# Side-chain replacements in a minibinder against cytidine deaminase

Cytidine deaminase is an enzyme of pyrimidine salvage that converts cytidine to uridine. The site considered here was mainly one exposed helix of the enzyme, together with the loops beside it. The binder was a 75-residue miniprotein of three helices.

Target sequence: MSVEHPSGSGSVPGPSGPVGGPPAEPDDFDFTGSLRLAPGGGGVDWDVLHTQARIAMTKAYVPYSKYPVGAAALLETGSIVSGCNVENASYGLTLCAECTMVGQLQMTGGGRIVAFTCVNGDGEPITPCGRCRQLLHEFSAETMYIRTAEGVTTLQDLLPQAFGPRDLEA

Starting binder sequence: DHLPFYQDLAAEFLATLRRLAARGASEEELTRQMEDANDGMYNYLRQHPDSLEKLDRVVRTVDREVERILERVRQ

This is the structural model for those sequences.
């Protein structure tokens, strides 16, 4: 349902939900077409996003650390972009998964991120570090939901907490 | 040494594709996701040549199942 609809009841019938109104169901949060999410990110298909992050992780170039990371983000357009870390023998030139994901975002037309997750080599969700939270902030929709090992939160909540001096300096 | 990990990922990927197809995802989107998954598998194969035959079977199984999913979407 990502195609533009003509006004009214054009060539595409509406979904046949109970009582005629679409509930807050997968159609409203389908990552192929949904631009609006329910509060708390409940309409994001986190399993799909997690799978995409794991696939991105398999593309990583990590000959030095052997620690692959994959990231995936749902855009307001309903598209998903992803990235993986790319190590360099020169330590400071290593690209994190979030960085390469943002590269793909720009290369595929840009947009704002509404949902994000990243995974480690075991496929477990991880919380982005403070530097990566700042990177993500540049491309965030008004609210960006982030799935972590502790559950779903928002970048906006993590970003204020990430500015705690001792947490960032540890 | 990572074969069970890739078998688990393949199963997760196929379950995800089936759910997306059931929810109306287009053939173009499903094909894009299959291509992305194959790229990751081939990247793994280059790094683990001693697992090539087993991983090739996983890739072939995924390709076969994806084609079945795409056939249903085309109908």
């Amino acid at each position: 349902m990502s195609v533009e609809h003509p006004s009214g009841s054009g060539s595409v019938p509406g979904p046949s939900g109970p009582v005629g109104g679409p509930p807050a169901e997968p159609d409203d949060f389908d990552f192929t077409g949904s631009l609006r999410l329910a509060p708390g990110g409940g309409g994001v298909d986190w399993d799909v996003l997690h799978t995409q992050a794991r696939i991105a992780m398999t593309k990583a170039y990590v000959p030095y650390s052997k620690y692959p990371v994959g990231a995936a983000a749902l855009l307001e357009t309903g598209s998903i972009v992803s990235g993986c870390n790319v190590e360099n023998a020169s330590y400071g030139l290593t690209l994190c998964a979030e960085c390469t994901m943002v590269g793909q975002l720009q290369m595929t037309g840009g947009g704002r991120i509404v949902a994000f997750t990243c995974v480690n080599g075991d496929g477990e969700p991880i919380t982005p570090c403070g530097r990566c939270r700042q990177l993500l902030h540049e491309f965030s929709a008004e609210t960006m939901y982030i799935r972590t090992a502790e559950g779903v939160t928002t970048l906006q909540d993590l970003l204020p907490q990430a500015f705690g001096p001792r947490d960032l300096e540890a | 040494d990572h074969l069970p990990f890739y078998q688990d990922l393949a199963a997760e990927f196929l379950a995800t594709l089936r759910r997306l197809a059931a929810r109306g995802a287009s053939e173009e989107e499903l094909t894009r996701q299959m291509e992305d998954a194959n790229d990751g598998m081939y990247n793994y194969l280059r790094q683990h040549p001693d697992s090539l035959e087993k991983l090739d079977r996983v890739v072939r199984t995924v390709d076969r199942e994806v084609e079945r999913i795409l056939e249903r979407v085309r109908q």

Every statement about binding here came from a prediction, and the structures too were computed rather than measured.

The target helix offered nonpolar surface at Val48, Ile55 and Met57, hydrogen-bonding groups at His50, Thr51, Gln52 and Thr58, and positive charges at Arg54 and Lys59, with the acidic Asp45 just ahead of it. The binder lay against this surface with helices 1 and 2. Each variant was made from the best design up to that point, called the parent sequence, and compared with it.

## E12H

The replacement E12H, in helix 1, was predicted to be harmful. In the parent sequence, Glu12 formed hydrogen bonds with the target's His50 and Thr51 and a salt bridge with its Arg54. The variant could not be placed reliably on the target, so the contacts of histidine were unknown. A carboxylate can accept several hydrogen bonds while pairing with an arginine, and histidine, lacking the negative charge, probably could not do both jobs.

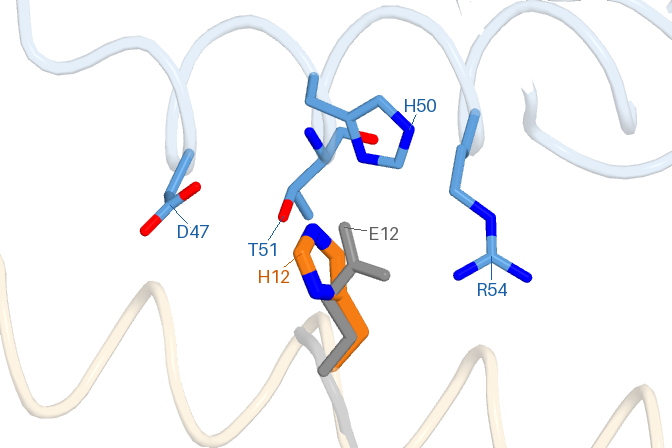
E12H overlaid on the parent's pose, with the old side chain in gray, the new one in orange, and target residues Asp47, His50, Thr51 and Arg54 in blue. In every panel, a dashed line is a polar contact in that particular model; the text goes by what most predictions agree on, which may be fewer bonds.

## E29I and G40L

A variant with E29I and G40L, both in helix 2, ranked lower than the parent sequence. Glu29 had rested against the target's Phe31, while Gly40 only grazed the target's Thr58 and Lys59. No dependable model of the new complex emerged. Glycine lets two helices approach closely, so leucine may have wedged them apart, although the effects of the two replacements could not be separated.

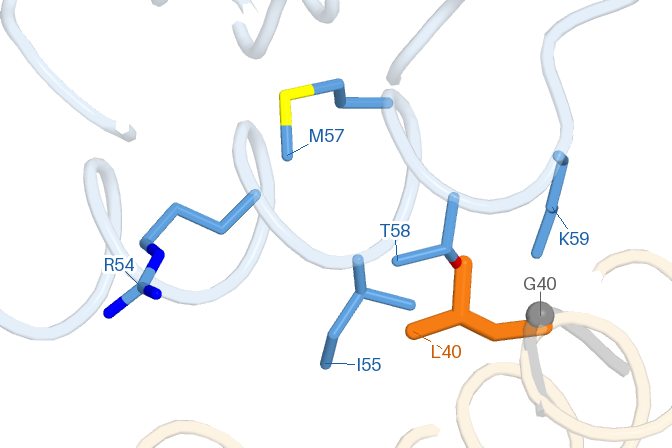
G40L overlaid on the parent's pose, beside target residues Arg54, Ile55, Met57, Thr58 and Lys59.

## N38L

N38L, in helix 2, was predicted to be harmless but brought no gain, and the parent sequence stayed as it was. Asn38 had no consistent contact with the target, and the variant's binding geometry was uncertain. An unchanged ranking was plausible for a position away from the contact surface.

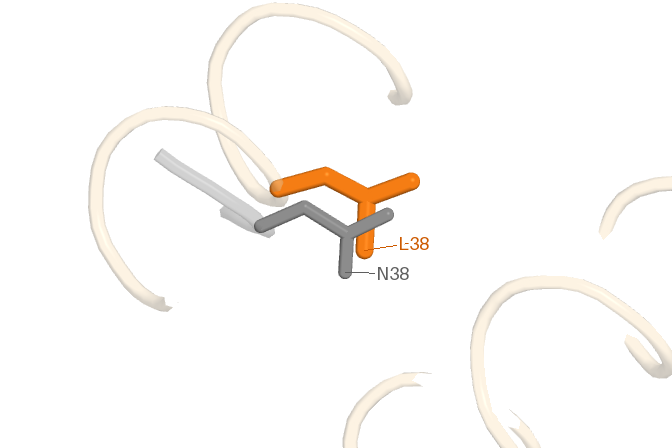
N38L, with no target residue near enough to be drawn.

## F13Y and D39E

The calculation disfavored the pairing of F13Y in helix 1 with D39E in helix 2. The binder's Phe13 had lain against Thr51 and Ile55 of the target, and its Asp39 had only brushed the target's Lys59. Tyrosine adds a hydroxyl that is costly to bury without a partner, while glutamate extends an acid by one carbon. Either might have mattered, and the variant gave no trustworthy pose with which to decide.

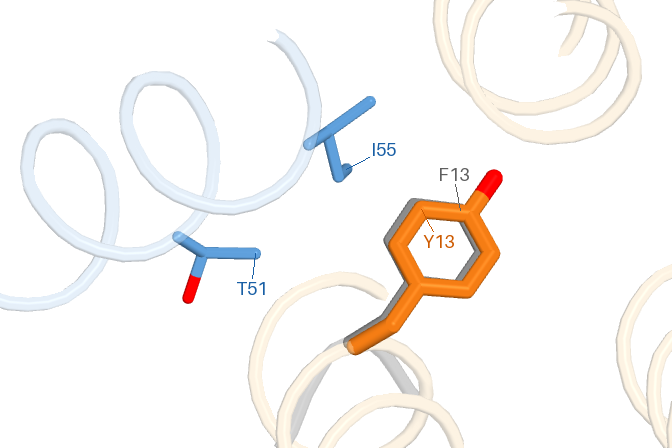
F13Y superposed on the parent's pose, with target residues Thr51 and Ile55.

## L9I

For L9I, in helix 1, the predicted effect was negative. Leu9 had packed against the target's Arg54, and where isoleucine would sit remained unresolved. The two residues are isomers, but isoleucine branches next to the backbone and is somewhat less suited to a helix. The result suggested that shape mattered here as well as hydrophobicity.

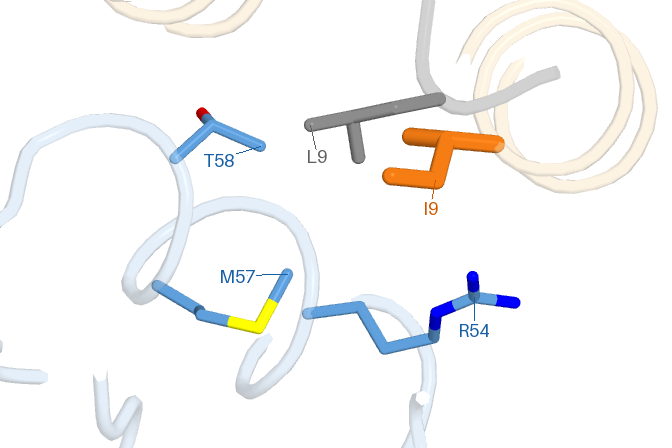
L9I, shown with Arg54, Met57 and Thr58 of the target.

## N43H

With N43H in helix 2, the binder ranked lower. Asn43 had made a hydrogen bond to the backbone of the target's Thr58 and leaned on the neighboring Lys59. A backbone partner has little freedom to move, so the bulkier histidine ring may have missed the geometry that the small amide met. No reliable pose was available to check this.

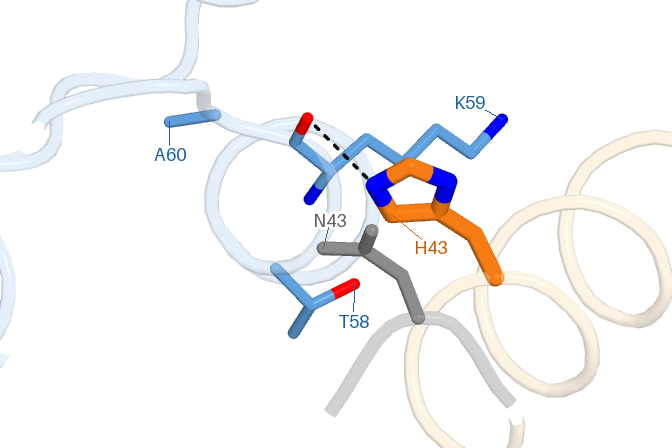
N43H, near target residues Thr58, Lys59 and Ala60.

## E12Q and E29D

Together, E12Q in helix 1 and E29D in helix 2 were predicted to be damaging, and the complex was too uncertain to yield new contacts. Glutamine has nearly the shape of Glu12 but cannot form its salt bridge with the target's Arg54. Aspartate shortened the side chain that had reached the target's Phe31. Loss of charge at position 12 would also fit the E12H result, though this pair did not isolate it.

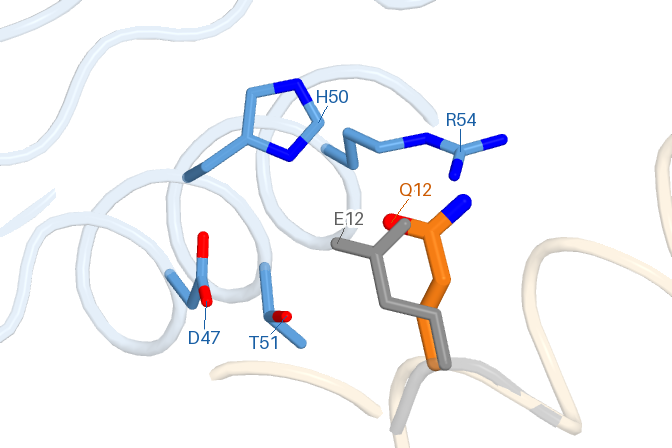
E12Q laid over the parent's pose, among target residues Asp47, His50, Thr51 and Arg54.

## N43P

The helix 2 replacement N43P was disfavored, with no well-defined pose. Proline removed the amide that had bonded to the backbone of the target's Thr58, and it also tends to kink a helix. Since both histidine and proline fared worse than asparagine, the simplest inference was that this position benefited from a small, well-aimed hydrogen-bonding group.

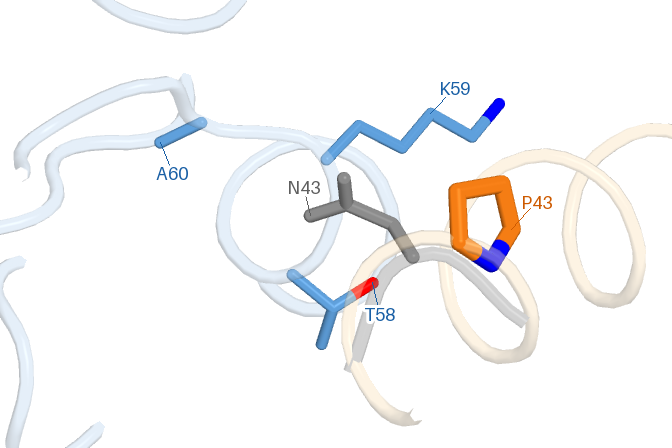
N43P superposed on the parent's pose, next to target residues Thr58, Lys59 and Ala60.

## Q7R and T61E

For Q7R in helix 1 combined with T61E in helix 3, the predicted effect was positive, and this variant became the parent sequence. Neither position touched the target consistently before or after, although the binder shifted on the site. Direct contacts therefore did not explain the gain. Arginine and glutamate both suit exposed helical positions, so an effect on the binder's own fold was one possibility.

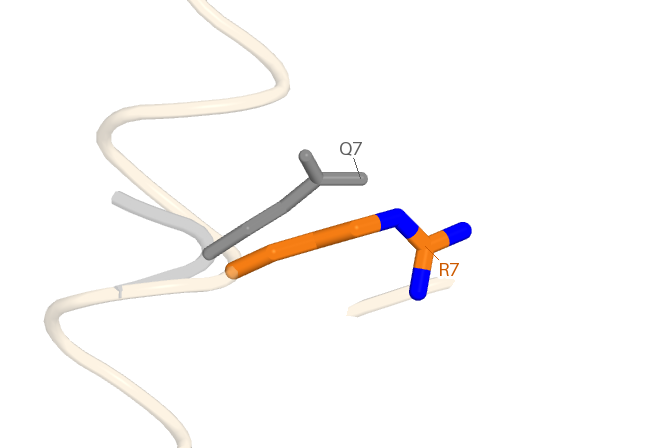
Q7R, with the previous binder overlaid on the new pose and no target residue close enough to draw.

## M34R and L45Q

The variant carrying M34R and L45Q, both in helix 2, ranked far higher and was carried forward as the parent sequence. Neither the old nor the new side chains held a lasting contact with the target. The binder moved, however, and gained packing elsewhere: its Arg23, Tyr44 and Gln47 met the target's Pro22, Thr58 and Tyr61, respectively. Exchanging two nonpolar side chains for polar ones may have favored a better-seated arrangement of the helices, but neither replacement could be credited alone.

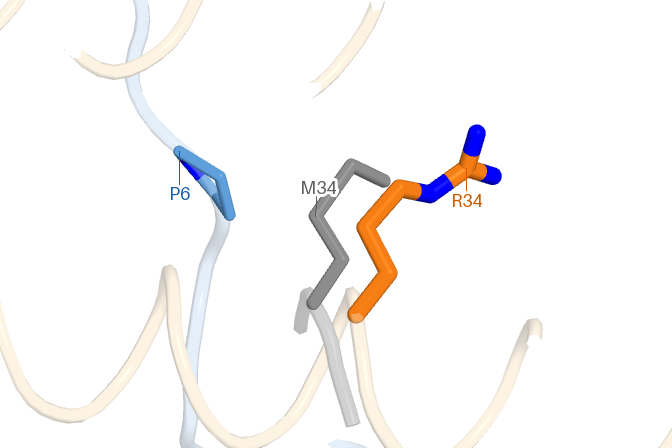
M34R, shown with the target's Pro6.

## T16L and R46L

T16L in helix 1 and R46L in helix 2 were together predicted to be very harmful. Leu16 still packed against the target's Val48 and Thr51, but it lacked the hydroxyl with which Thr16 had bonded to Thr51. Arg46 had grazed the target's His5, whereas Leu46 found no regular partner.

The pose also changed. The binder's Glu12 and Asn43 lost hydrogen bonds to the target backbone at Thr51 and Lys59, respectively, and its Gln47 left the target's Tyr61. A larger, wholly nonpolar residue at position 16 could have caused this, but a contribution from R46L was not excluded.

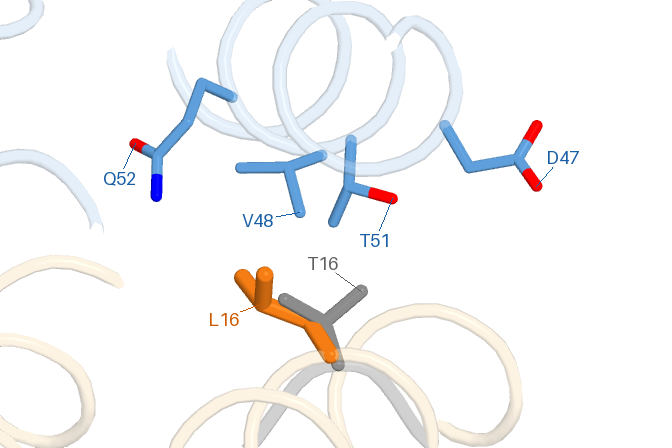
T16L, among target residues Asp47, Val48, Thr51 and Gln52.

## D39P

The calculation strongly disfavored D39P in helix 2. Asp39 had made only glancing contact with the target's Pro6, and proline made no stable contact. In the shifted pose, the binder's Phe5 gained packing on the target's Thr58, and the backbone of its Asp36 bonded to the target's Lys59. Meanwhile Glu12 lost its bond to the target's Thr51 backbone, and Gln47 its packing on the target's Tyr61. So large a penalty at a peripheral position pointed to distortion of the helix by proline.

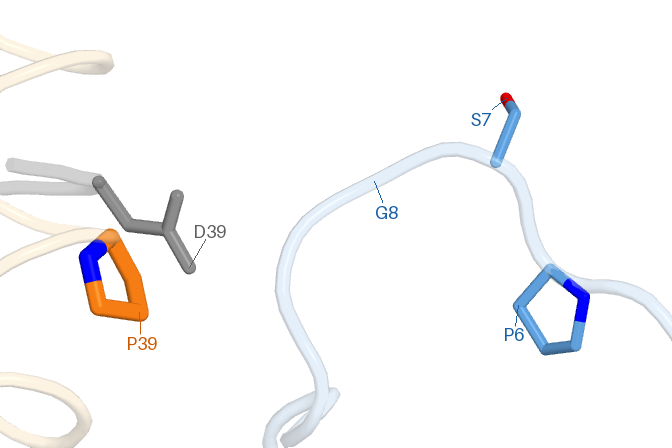
D39P, beside Pro6, Ser7 and Gly8 of the target.

## E12F and A37E

Combining E12F in helix 1 with A37E in helix 2 gave a variant that ranked far lower and could not be positioned with confidence. Phenylalanine could supply neither the hydrogen bonds of Glu12 to the target's His50 and Thr51 nor its salt bridge to Arg54. Glutamate put length and charge where Ala37 had fitted against the target's nonpolar Ile55. Either mismatch might have been enough.

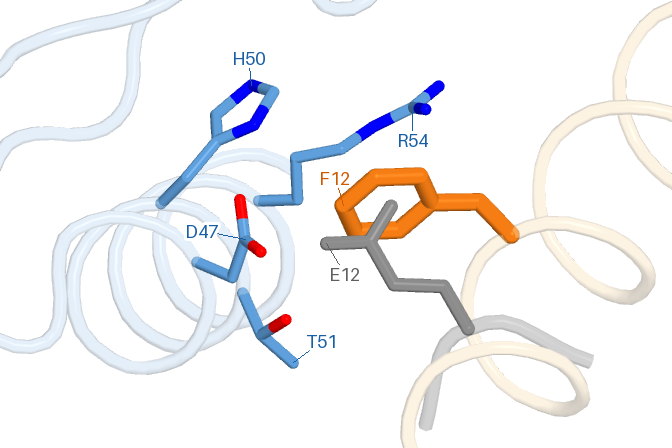
E12F, with target residues Asp47, His50, Thr51 and Arg54.

## D36R and Q47A

The predicted effect of D36R with Q47A, both in helix 2, was strongly negative. Asp36 had formed a salt bridge with the target's Lys59. Gln47 had bonded to the target backbone at Ala60 and Val62 and rested on Tyr61 between them. Although no credible pose was obtained, arginine would be expected to repel the lysine, and alanine has no side-chain group for hydrogen bonding. Their shares of the loss were unknown.

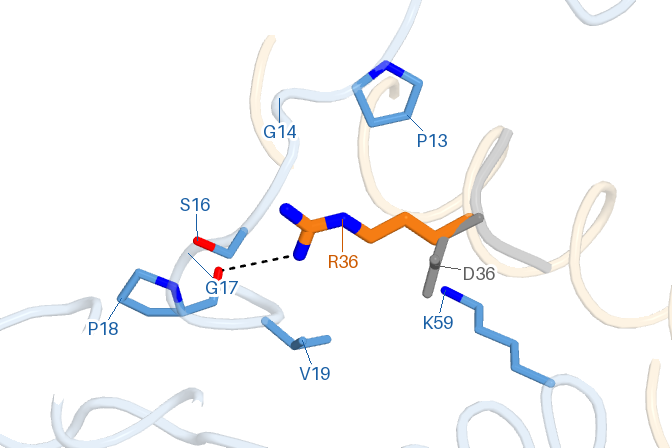
D36R, with the target's Lys59 and residues including Pro13, Ser16, Pro18 and Val19.

## R23D

R23D, a charge reversal in helix 1, was predicted to be tolerated, ranking about level with the parent sequence without replacing it. Asp23 kept the packing against the target's Pro22 but lost the salt bridge to its Asp45. That bridge apparently contributed little, perhaps because water competes well for charges at the rim of an interface.

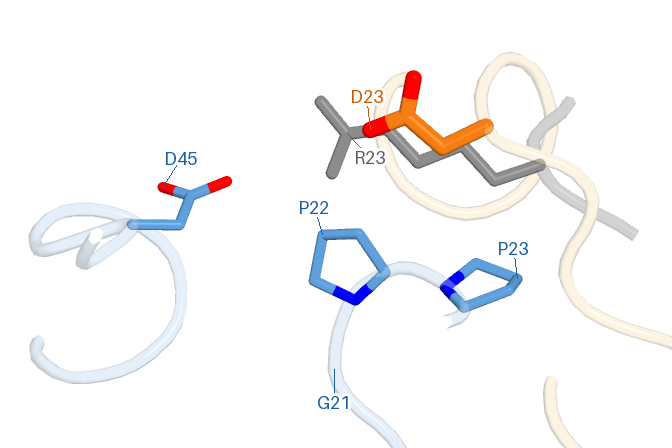
R23D, near target residues Gly21, Pro22, Pro23 and Asp45.

## E29K

The ranking hardly changed with E29K in helix 2, and the replacement was not kept. In this parent sequence Glu29 only skimmed the target's Val19, and Lys29 had no persistent contact in the shifted pose. With so little interaction at stake, the sign of the charge seemed unimportant.

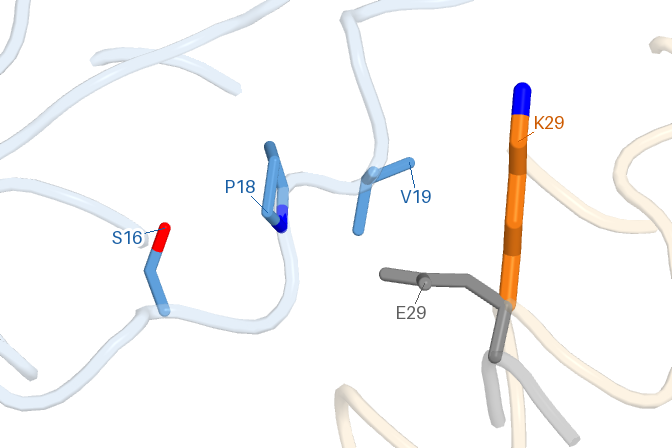
E29K, shown with Ser16, Pro18 and Val19 of the target.

## F13I

The calculation was about neutral toward F13I in helix 1, so the parent sequence was retained. Isoleucine packed against the target's Ile55 as phenylalanine had, while the binder's Arg23 lost contact with the target's Pro22. Position 13 thus appeared not to need an aromatic ring. A preference for nonpolar side chains would fit both this variant and the earlier one containing F13Y.

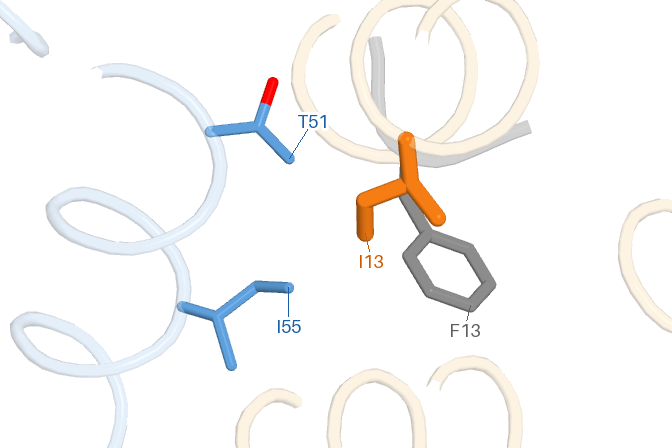
F13I, beside target residues Thr51 and Ile55.

## N38L in the updated parent sequence

Made in a parent sequence that now held Q7R, M34R, L45Q and T61E, N38L was predicted to be advantageous and was kept. Neither asparagine nor leucine at this helix 2 position contacted the target steadily. The pose shifted and the binder's Gln47 lost its packing on the target's Tyr61, so the contacts did not account for the gain.

Leucine favors helices more than asparagine does and may have steadied helix 2. Because the same replacement had been neutral in the starting design, any such benefit appeared to depend on the rest of the sequence.

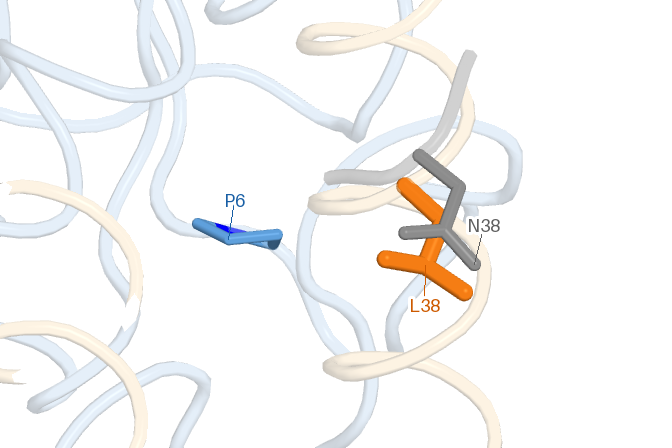
N38L, shown with the target's Pro6.

## The resulting design

The best design carried Q7R, M34R, N38L, L45Q and T61E. It ranked far higher than the starting binder, and its interface was predicted with confidence.

Final binder sequence: DHLPFYRDLAAEFLATLRRLAARGASEEELTRQREDALDGMYNYQRQHPDSLEKLDRVVREVDREVERILERVRQ

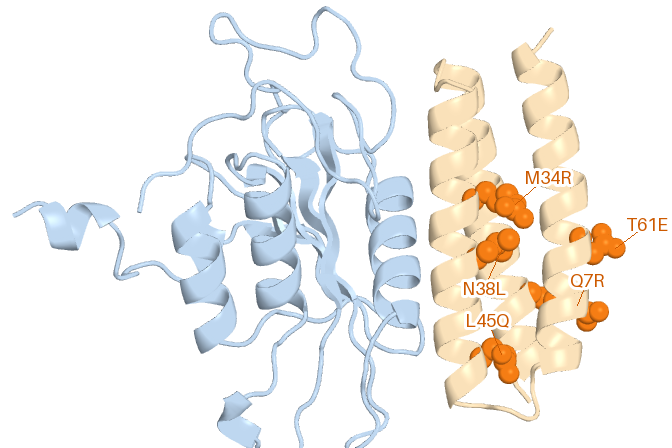
The whole final complex, with the target in pale blue, the binder in pale orange, and the side chains that differ from the start as orange spheres.

## What the predictions favored at this site

On helix 1, the predictions favored an acid at position 12, where glutamate engaged the target's His50, Thr51 and Arg54 at once. Every variant that replaced it ranked lower. The binder's Asp8 and Leu9 also met Arg54, with leucine preferred to isoleucine, and its Phe5 covered the target's Met57. Thr16 supplied both packing and a hydroxyl for the target's Thr51, while Arg19 paired with the target's Asp45.

On helix 2, the favored pattern was an acid at position 36 for the target's Lys59 and small residues at 37 and 40, facing its Ile55 and Thr58, although the evidence came from paired replacements. Amides at 43 and 47 bonded to the target backbone from Thr58 to Ala60. The binder's Gln33 and Tyr44 met the target's Gln52 and Thr58, respectively, but were never varied.

The calculation disfavored proline in helix 2, along with variants that removed the central polar contacts or enlarged the small interface residues. It tolerated charge reversal at binder positions 23 and 29 and isoleucine at 13. All the predicted gains came from positions without steady target contact, so the favored course was to preserve the binding face and vary the residues that supported it.